# A nanobody interface on Campylobacter ureolyticus NapD

A loop glutamate of the chaperone NapD from Campylobacter ureolyticus sits at the center of this site, surrounded by side chains from all three CDRs of a nanobody. All structures and outcomes here are computed rather than measured, each effect coming from a comparison of predicted interfaces.

Target sequence: MNISSLVVNLIDKNGLNLAIENLNKIKNCEVIAHQNNQIVVVLECESFDEQIKTFKEIECLENVKEACMVYNYEDSDVSLKQNFIDEVLNKELKAGVIKYSGNVKV

Starting nanobody: QVQLVESGGGVVQPGRSLRLSCAASGFTSSIAAMGWYRQAPGKQRELVARIQVRPGYTNYADSVKGRFTISRDNSKNTMYLQMNSLKPEDTAVYYCAASSKSPYGDLTEYWGQGTQVTVSS

Structure prediction before any mutation:
């Protein structure tokens, strides 16, 4: 079980809500935060191959300029997933890249 | 030349169905997404439905969920909107839209001329 985070950069911030909806439809992908034209997602994939497929699917969405992996952690335990999410949010929020969206779930 | 041509609009009674079509031609870059928007008199244009070409994810306005279905024929660059259980509130000009993503990261939205849908007794 691989858990990773990506920062997804949008082309047009006016399409934010639609982009979030589409990202949340991707298998193993969950939006946890966003600011302006950047969206932070968490990927929970069973394998590295599945992670790469998911990454490419994100890049194919219309309003996605690029997606950059920020963090990667190999884990099979749900409690470790929440710790990973909390760590990502703390780092990205402290760096001023994003604001907490209020919709984070595990 | 980029062209989006809508068809299938008309006048129908409440509770009936219509199917809109949009034929896309003249695109030099790959179409990234297509959608339907509508504008009723005195209102702003609003999203009705949108489809991502890859991998086919769809989005709907809350007011049409469960009644409208967007679909696309990959072989013909044609998009459809199946509108079931039509209500007077669905009366509007319906516009086809398509987005194209450039290699430079630009996203361009193209629009059709619109087709009138009128739902009345």
């Amino acid at each position: 079980m691989n858990i990773s985070s990506l920062v997804v950069n949008l082309i047009d911030k006016n399409g934010l809500n639609l982009a979030i909806e589409n990202l949340n439809k991707i298998k193993n992908c969950e939006v946890i935060a966003h600011q302006n034209n950047q969206i932070v997602v968490v990927l929970e994939c069973e394998s590295f191959d599945e992670q790469i497929k998911t990454f490419k699917e994100i890049e194919c969405l219309e309003n996605v300029k690029e997606a950059c992996m920020v963090y990667n952690y190999e884990d099979s335990d749900v409690s470790l997933k929440q710790n990973f999410i909390d760590e990502v949010l703390n780092k990205e929020l402290k760096a001023g890249v994003i604001k907490y969206s209020g919709n984070v779930k595990v | 030349q980029v062209q989006l041509v809508e068809s299938g609009g008309g006048v129908v009674q409440p509770g009936r169905s219509l199917r809109l079509s949009c034929a896309a031609s003249g695109f030099t870059s790959s179409i990234a997404a297509m959608g339907w928007y509508r504008q009723a008199p005195g209102k702003q244009r609003e999203l009705v439905a949108r489809i991502q070409v890859r991998p086919g994810y769809t989005n709907y306005a809350d007011s049409v969920k469960g009644r409208f279905t967007i679909s696309r024929d990959n072989s013909k660059n044609t998009m459809y909107l199946q509108m079931n259980s039509l209500k007077p509130e669905d009366t509007a000009v319906y516009y086809c839209a398509a987005s194209s993503k450039s290699p430079y990261g630009d996203l361009t939205e193209y629009w059709g001329q619109g087709t009138q849908v009128t739902v009345s007794s």

Numbering is sequential along each chain and follows no antibody scheme. The glutamate, target E62, lies against binder A32 and A33, forms a salt bridge with R50, and hydrogen-bonds to Q52 and S99. Each variant adds one mutation to the running best, initially the starting nanobody.

## The E62 pocket and the CDR3 rim

With Q52N in CDR2, the nanobody is expected to be a much weaker binder. Q52 rests against target N22, L61 and E62 and hydrogen-bonds to both the side chain and backbone of E62, whereas the variant has no reliable bound position. Asparagine keeps the amide but is one methylene shorter, probably too short to make both bonds.

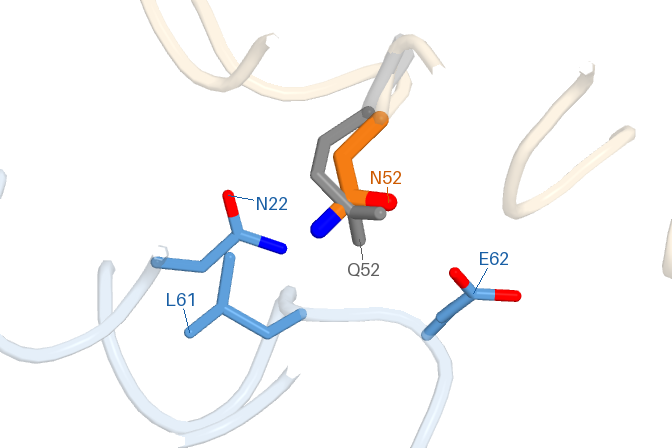
Q52N overlaid on the earlier pose, with the old side chain gray, the new one orange, and target N22, L61 and E62 blue. Dashes in these pictures mark polar contacts in a single prediction; only those that persist from model to model count as bonds in the text.

G105V in CDR3 also gives a far weaker predicted binder. G105 only grazes target I11, yet with valine the complex cannot be modelled with confidence. The loop may need a backbone shape that favors glycine, or lack room for a side chain.

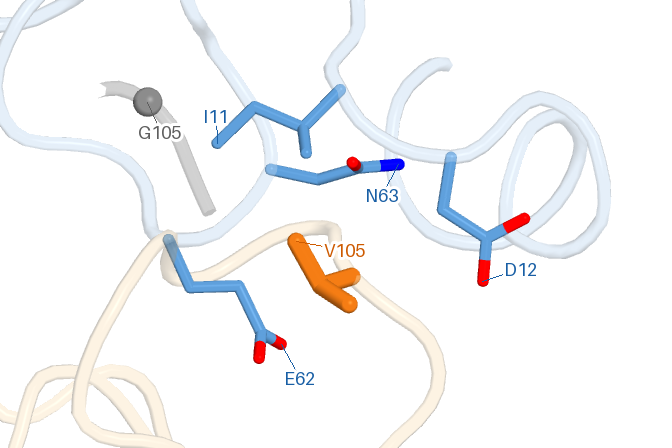
G105V overlaid on the earlier pose, near target I11, E62 and N63.

A33H in CDR1 is expected to weaken binding sharply. The alanine methyl sits against target E62, and the histidine variant finds no convincing placement. An imidazole ring plausibly overfills the space around the glutamate.

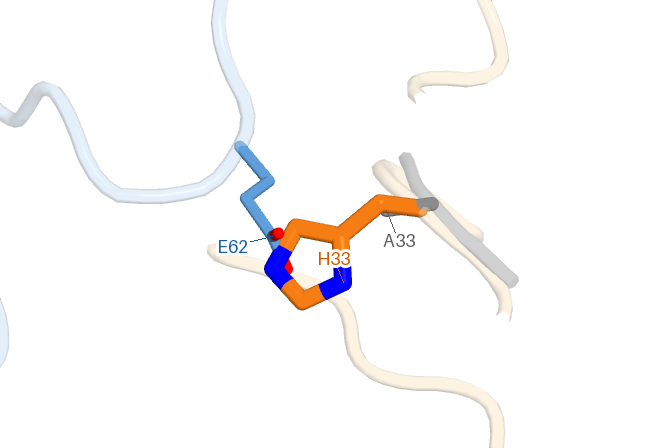
A33H overlaid on the earlier pose, beside target E62.

## The flanks near target E57, C60 and I11

The CDR2 variant P55F is predicted to be a much weaker binder. Proline lies against E57 on a target helix, while phenylalanine leaves the docking uncertain, perhaps because its ring is too large to fit there.

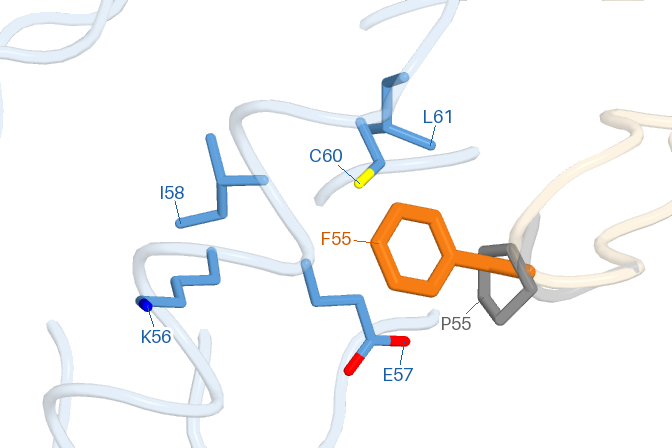
P55F overlaid on the earlier pose, near target E57, C60 and L61.

Predicted binding falls steeply with G105F. Glycine's faint contact with target I11 gives way to an unresolved binding mode. A large hydrophobic group could in principle pack against isoleucine, but this position appears unable to accommodate one.

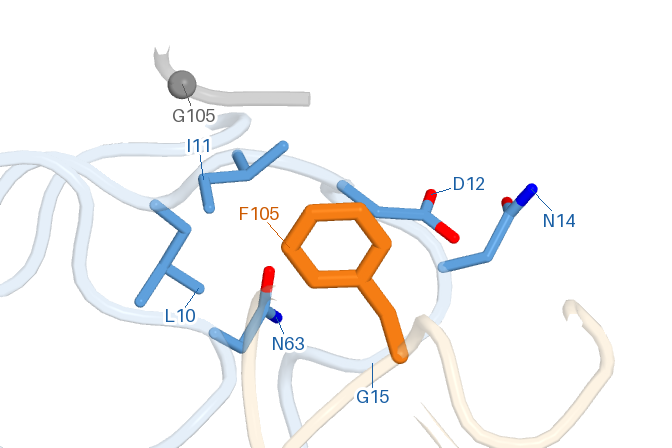
G105F overlaid on the earlier pose, near target I11, D12 and N63.

R54M in CDR2 yields a far weaker binder in the prediction. Arginine leans on target C60, and the methionine variant has no dependable pose. R54 makes no salt bridge with the target, so its contacts do not explain the size of the loss.

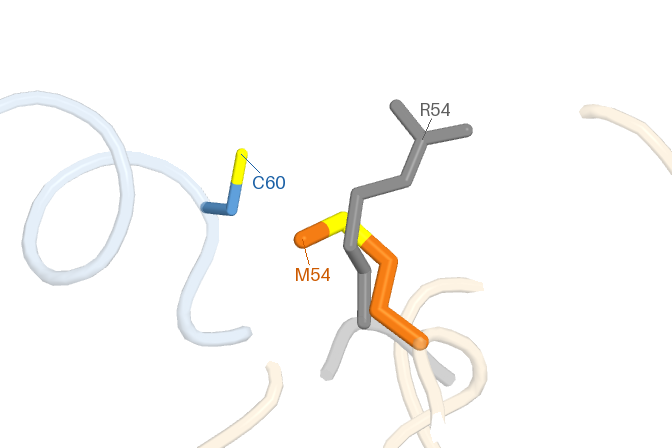
R54M overlaid on the earlier pose, beside target C60.

P55V is expected to make a stronger binder, and it becomes the running best. Where proline packs against target E57, valine only brushes E57, C60 and L61, so tighter packing does not explain the gain. Valine may relax proline's backbone constraint while remaining compact enough to fit where phenylalanine seemingly cannot.

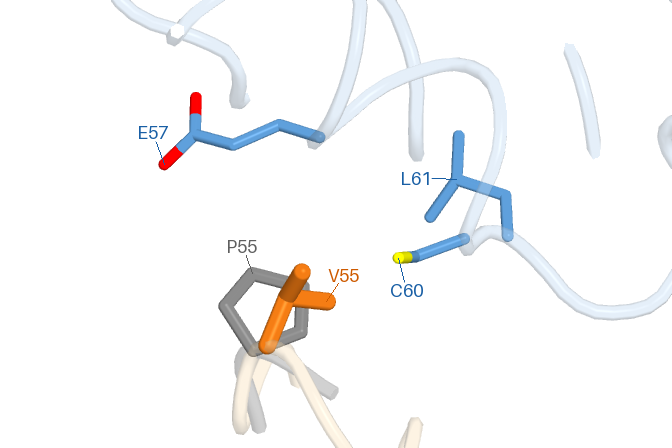
P55V with target E57, C60 and L61.

## CDR3 and the target loops

D106T, made with V55 in place, is predicted to be a much weaker binder. D106 has no persistent contact with NapD, yet the threonine variant cannot be placed reliably. The contacts offer no explanation, although the aspartate might help shape CDR3.

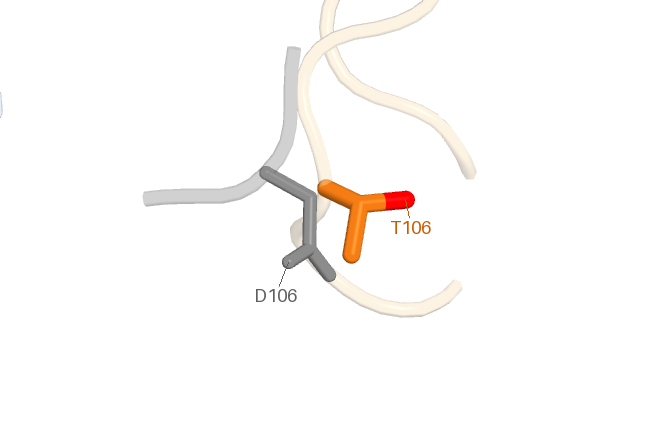
D106T overlaid on the earlier pose, with no target residue close enough to draw.

A large drop in expected binding follows K101L. Lysine lies against target I11 and E62 and hydrogen-bonds to the backbone of E59, L61 and V64, where a helix runs into a loop. Leucine has no amino group to offer those carbonyls, which probably accounts for the lack of a well-defined complex.

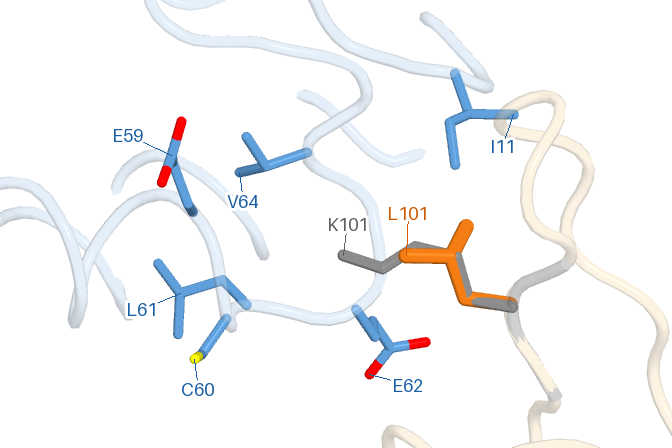
K101L overlaid on the earlier pose, near target I11, E59, L61, E62 and V64.

The G105S variant is expected to be a far weaker binder. Glycine skims target I11, while serine leaves no trustworthy pose. That a small polar residue fares like valine and phenylalanine suggests a need for glycine itself.

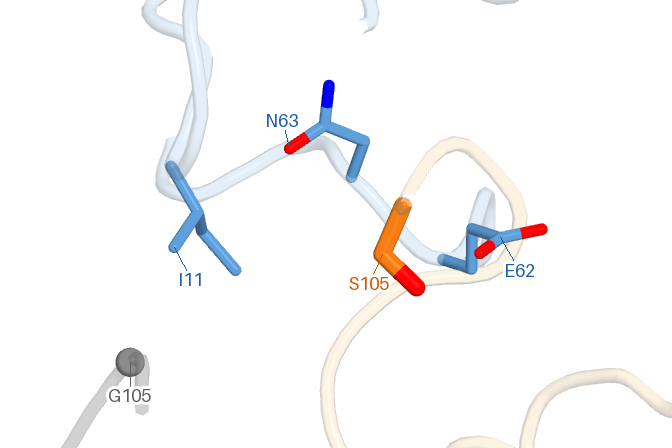
G105S overlaid on the earlier pose, near target I11, E62 and N63.

## The CDR2 face

Q52L greatly weakens predicted binding. In the running best, Q52 contacts target L61 and keeps its hydrogen bonds to E62, but the variant does not settle on the target. Leucine has similar bulk and no amide, which points to polar bonding as the requirement.

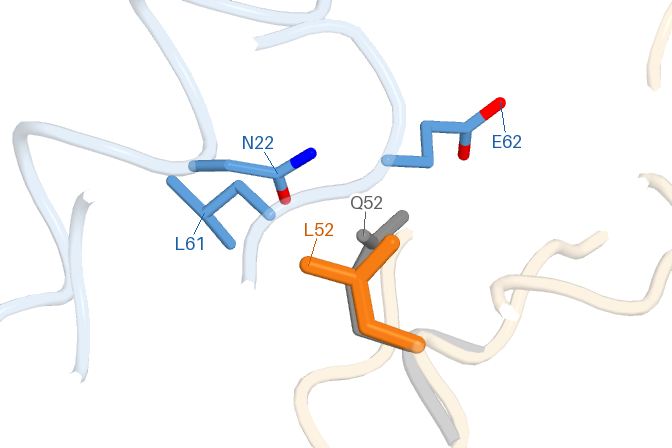
Q52L overlaid on the earlier pose, near target N22, L61 and E62.

With Y57L, the design is expected to be a much stronger binder, and the running best now carries V55 and L57. Tyrosine lies against target K25, I26 and L61 and hydrogen-bonds to E57. Leucine gives up that bond and nestles against N22, K25 and I26, while binder L107 in CDR3 gains contacts with target E62 and N63. The smaller side chain may let the whole nanobody seat more closely.

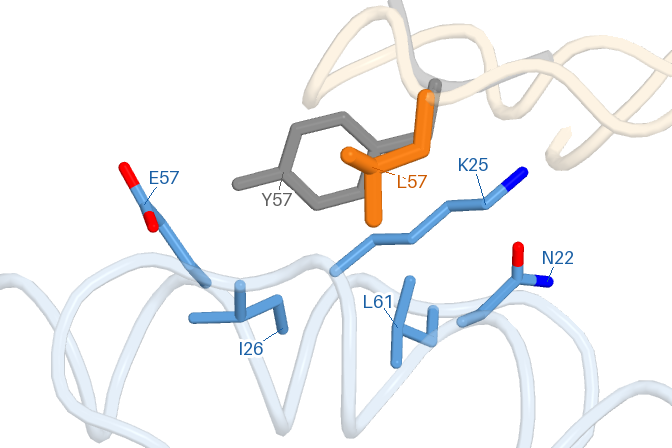
Y57L with target N22, K25, I26, E57 and L61.

On this background, Q52R is predicted to be a far weaker binder. Glutamine's packing with target L61 and bonds to E62 give way to an uncertain complex. Although arginine complements the glutamate's charge, it may be too long for a pocket where binder R50 already supplies a salt bridge.

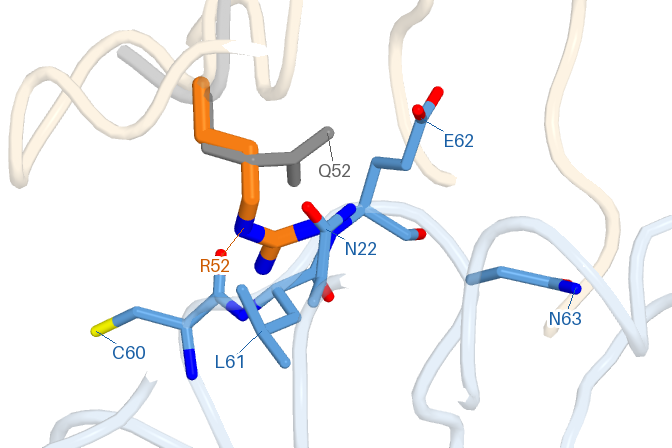
Q52R overlaid on the earlier pose, near target N22, L61 and E62.

V55F brings a large loss of expected binding strength. In the running best, valine now rests against target E57, and phenylalanine again prevents a reliable placement. Together with P55F, this suggests a size limit beside the helix.

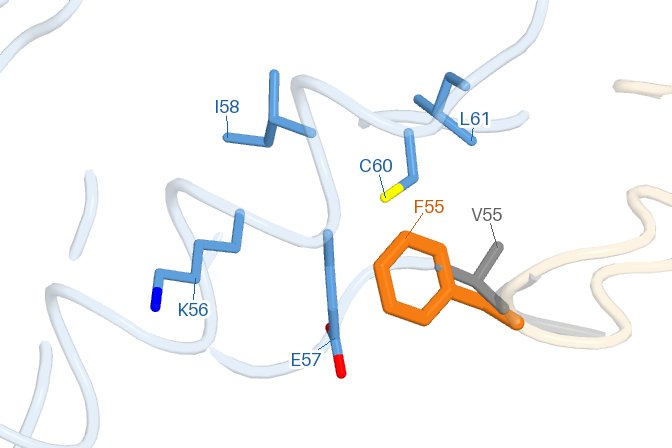
V55F overlaid on the earlier pose, near target E57, C60 and L61.

## Small residues facing target I11 and E62

G105N is expected to produce a much weaker binder. Glycine still only grazes target I11, and the variant has no credible docking. Asparagine can often adopt backbone angles typical of glycine, so lack of space may matter here as well as loop shape.

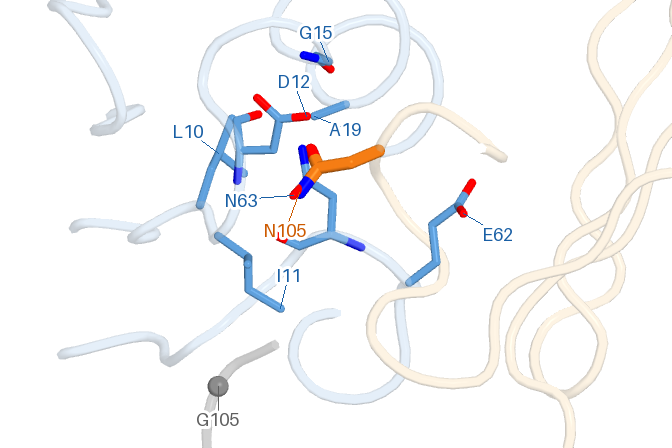
G105N overlaid on the earlier pose, near target I11, E62 and N63.

The A33S variant is also a far weaker predicted binder. Serine keeps alanine's contact with target E62 and adds a hydrogen bond to it, but binder L107 loses its contact with target N63. The hydroxyl may disturb an already well-bonded pocket, consistent with the crowding inferred for histidine.

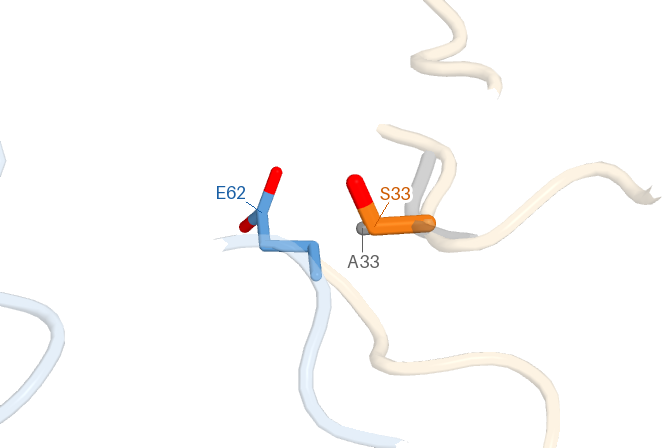
A33S with target E62.

## The complete interface

The best design overall combines P55V and Y57L. It is expected to be a much stronger binder than the start, and its interface is predicted with moderate confidence.

Final sequence: QVQLVESGGGVVQPGRSLRLSCAASGFTSSIAAMGWYRQAPGKQRELVARIQVRVGLTNYADSVKGRFTISRDNSKNTMYLQMNSLKPEDTAVYYCAASSKSPYGDLTEYWGQGTQVTVSS

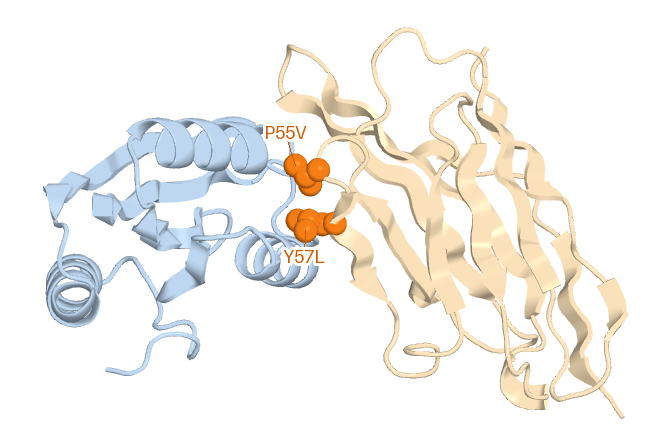
The final complex, with NapD pale blue, the nanobody pale orange, and the side chains from P55V and Y57L as orange spheres.

The predictions favor a binder that encloses target E62 with a salt bridge from R50, hydrogen bonds from Q52 and S99, and small alanines at 32 and 33. Position 52 appears to need both the reach and the amide of glutamine. In CDR3, K101 supplies an amino group to the target backbone, and L107 covers target I11, E62 and N63. Along the target helices, moderately sized aliphatic side chains are preferred, with valine at binder position 55 and leucine at 57.

The predictions also favor keeping binder R54, G105 and D106, despite their sparse or absent contacts. They disfavor phenylalanine at 55, a larger or polar residue at 33, leucine in place of the hydrogen-bonding side chains at 52 and 101, and every side chain tried at 105.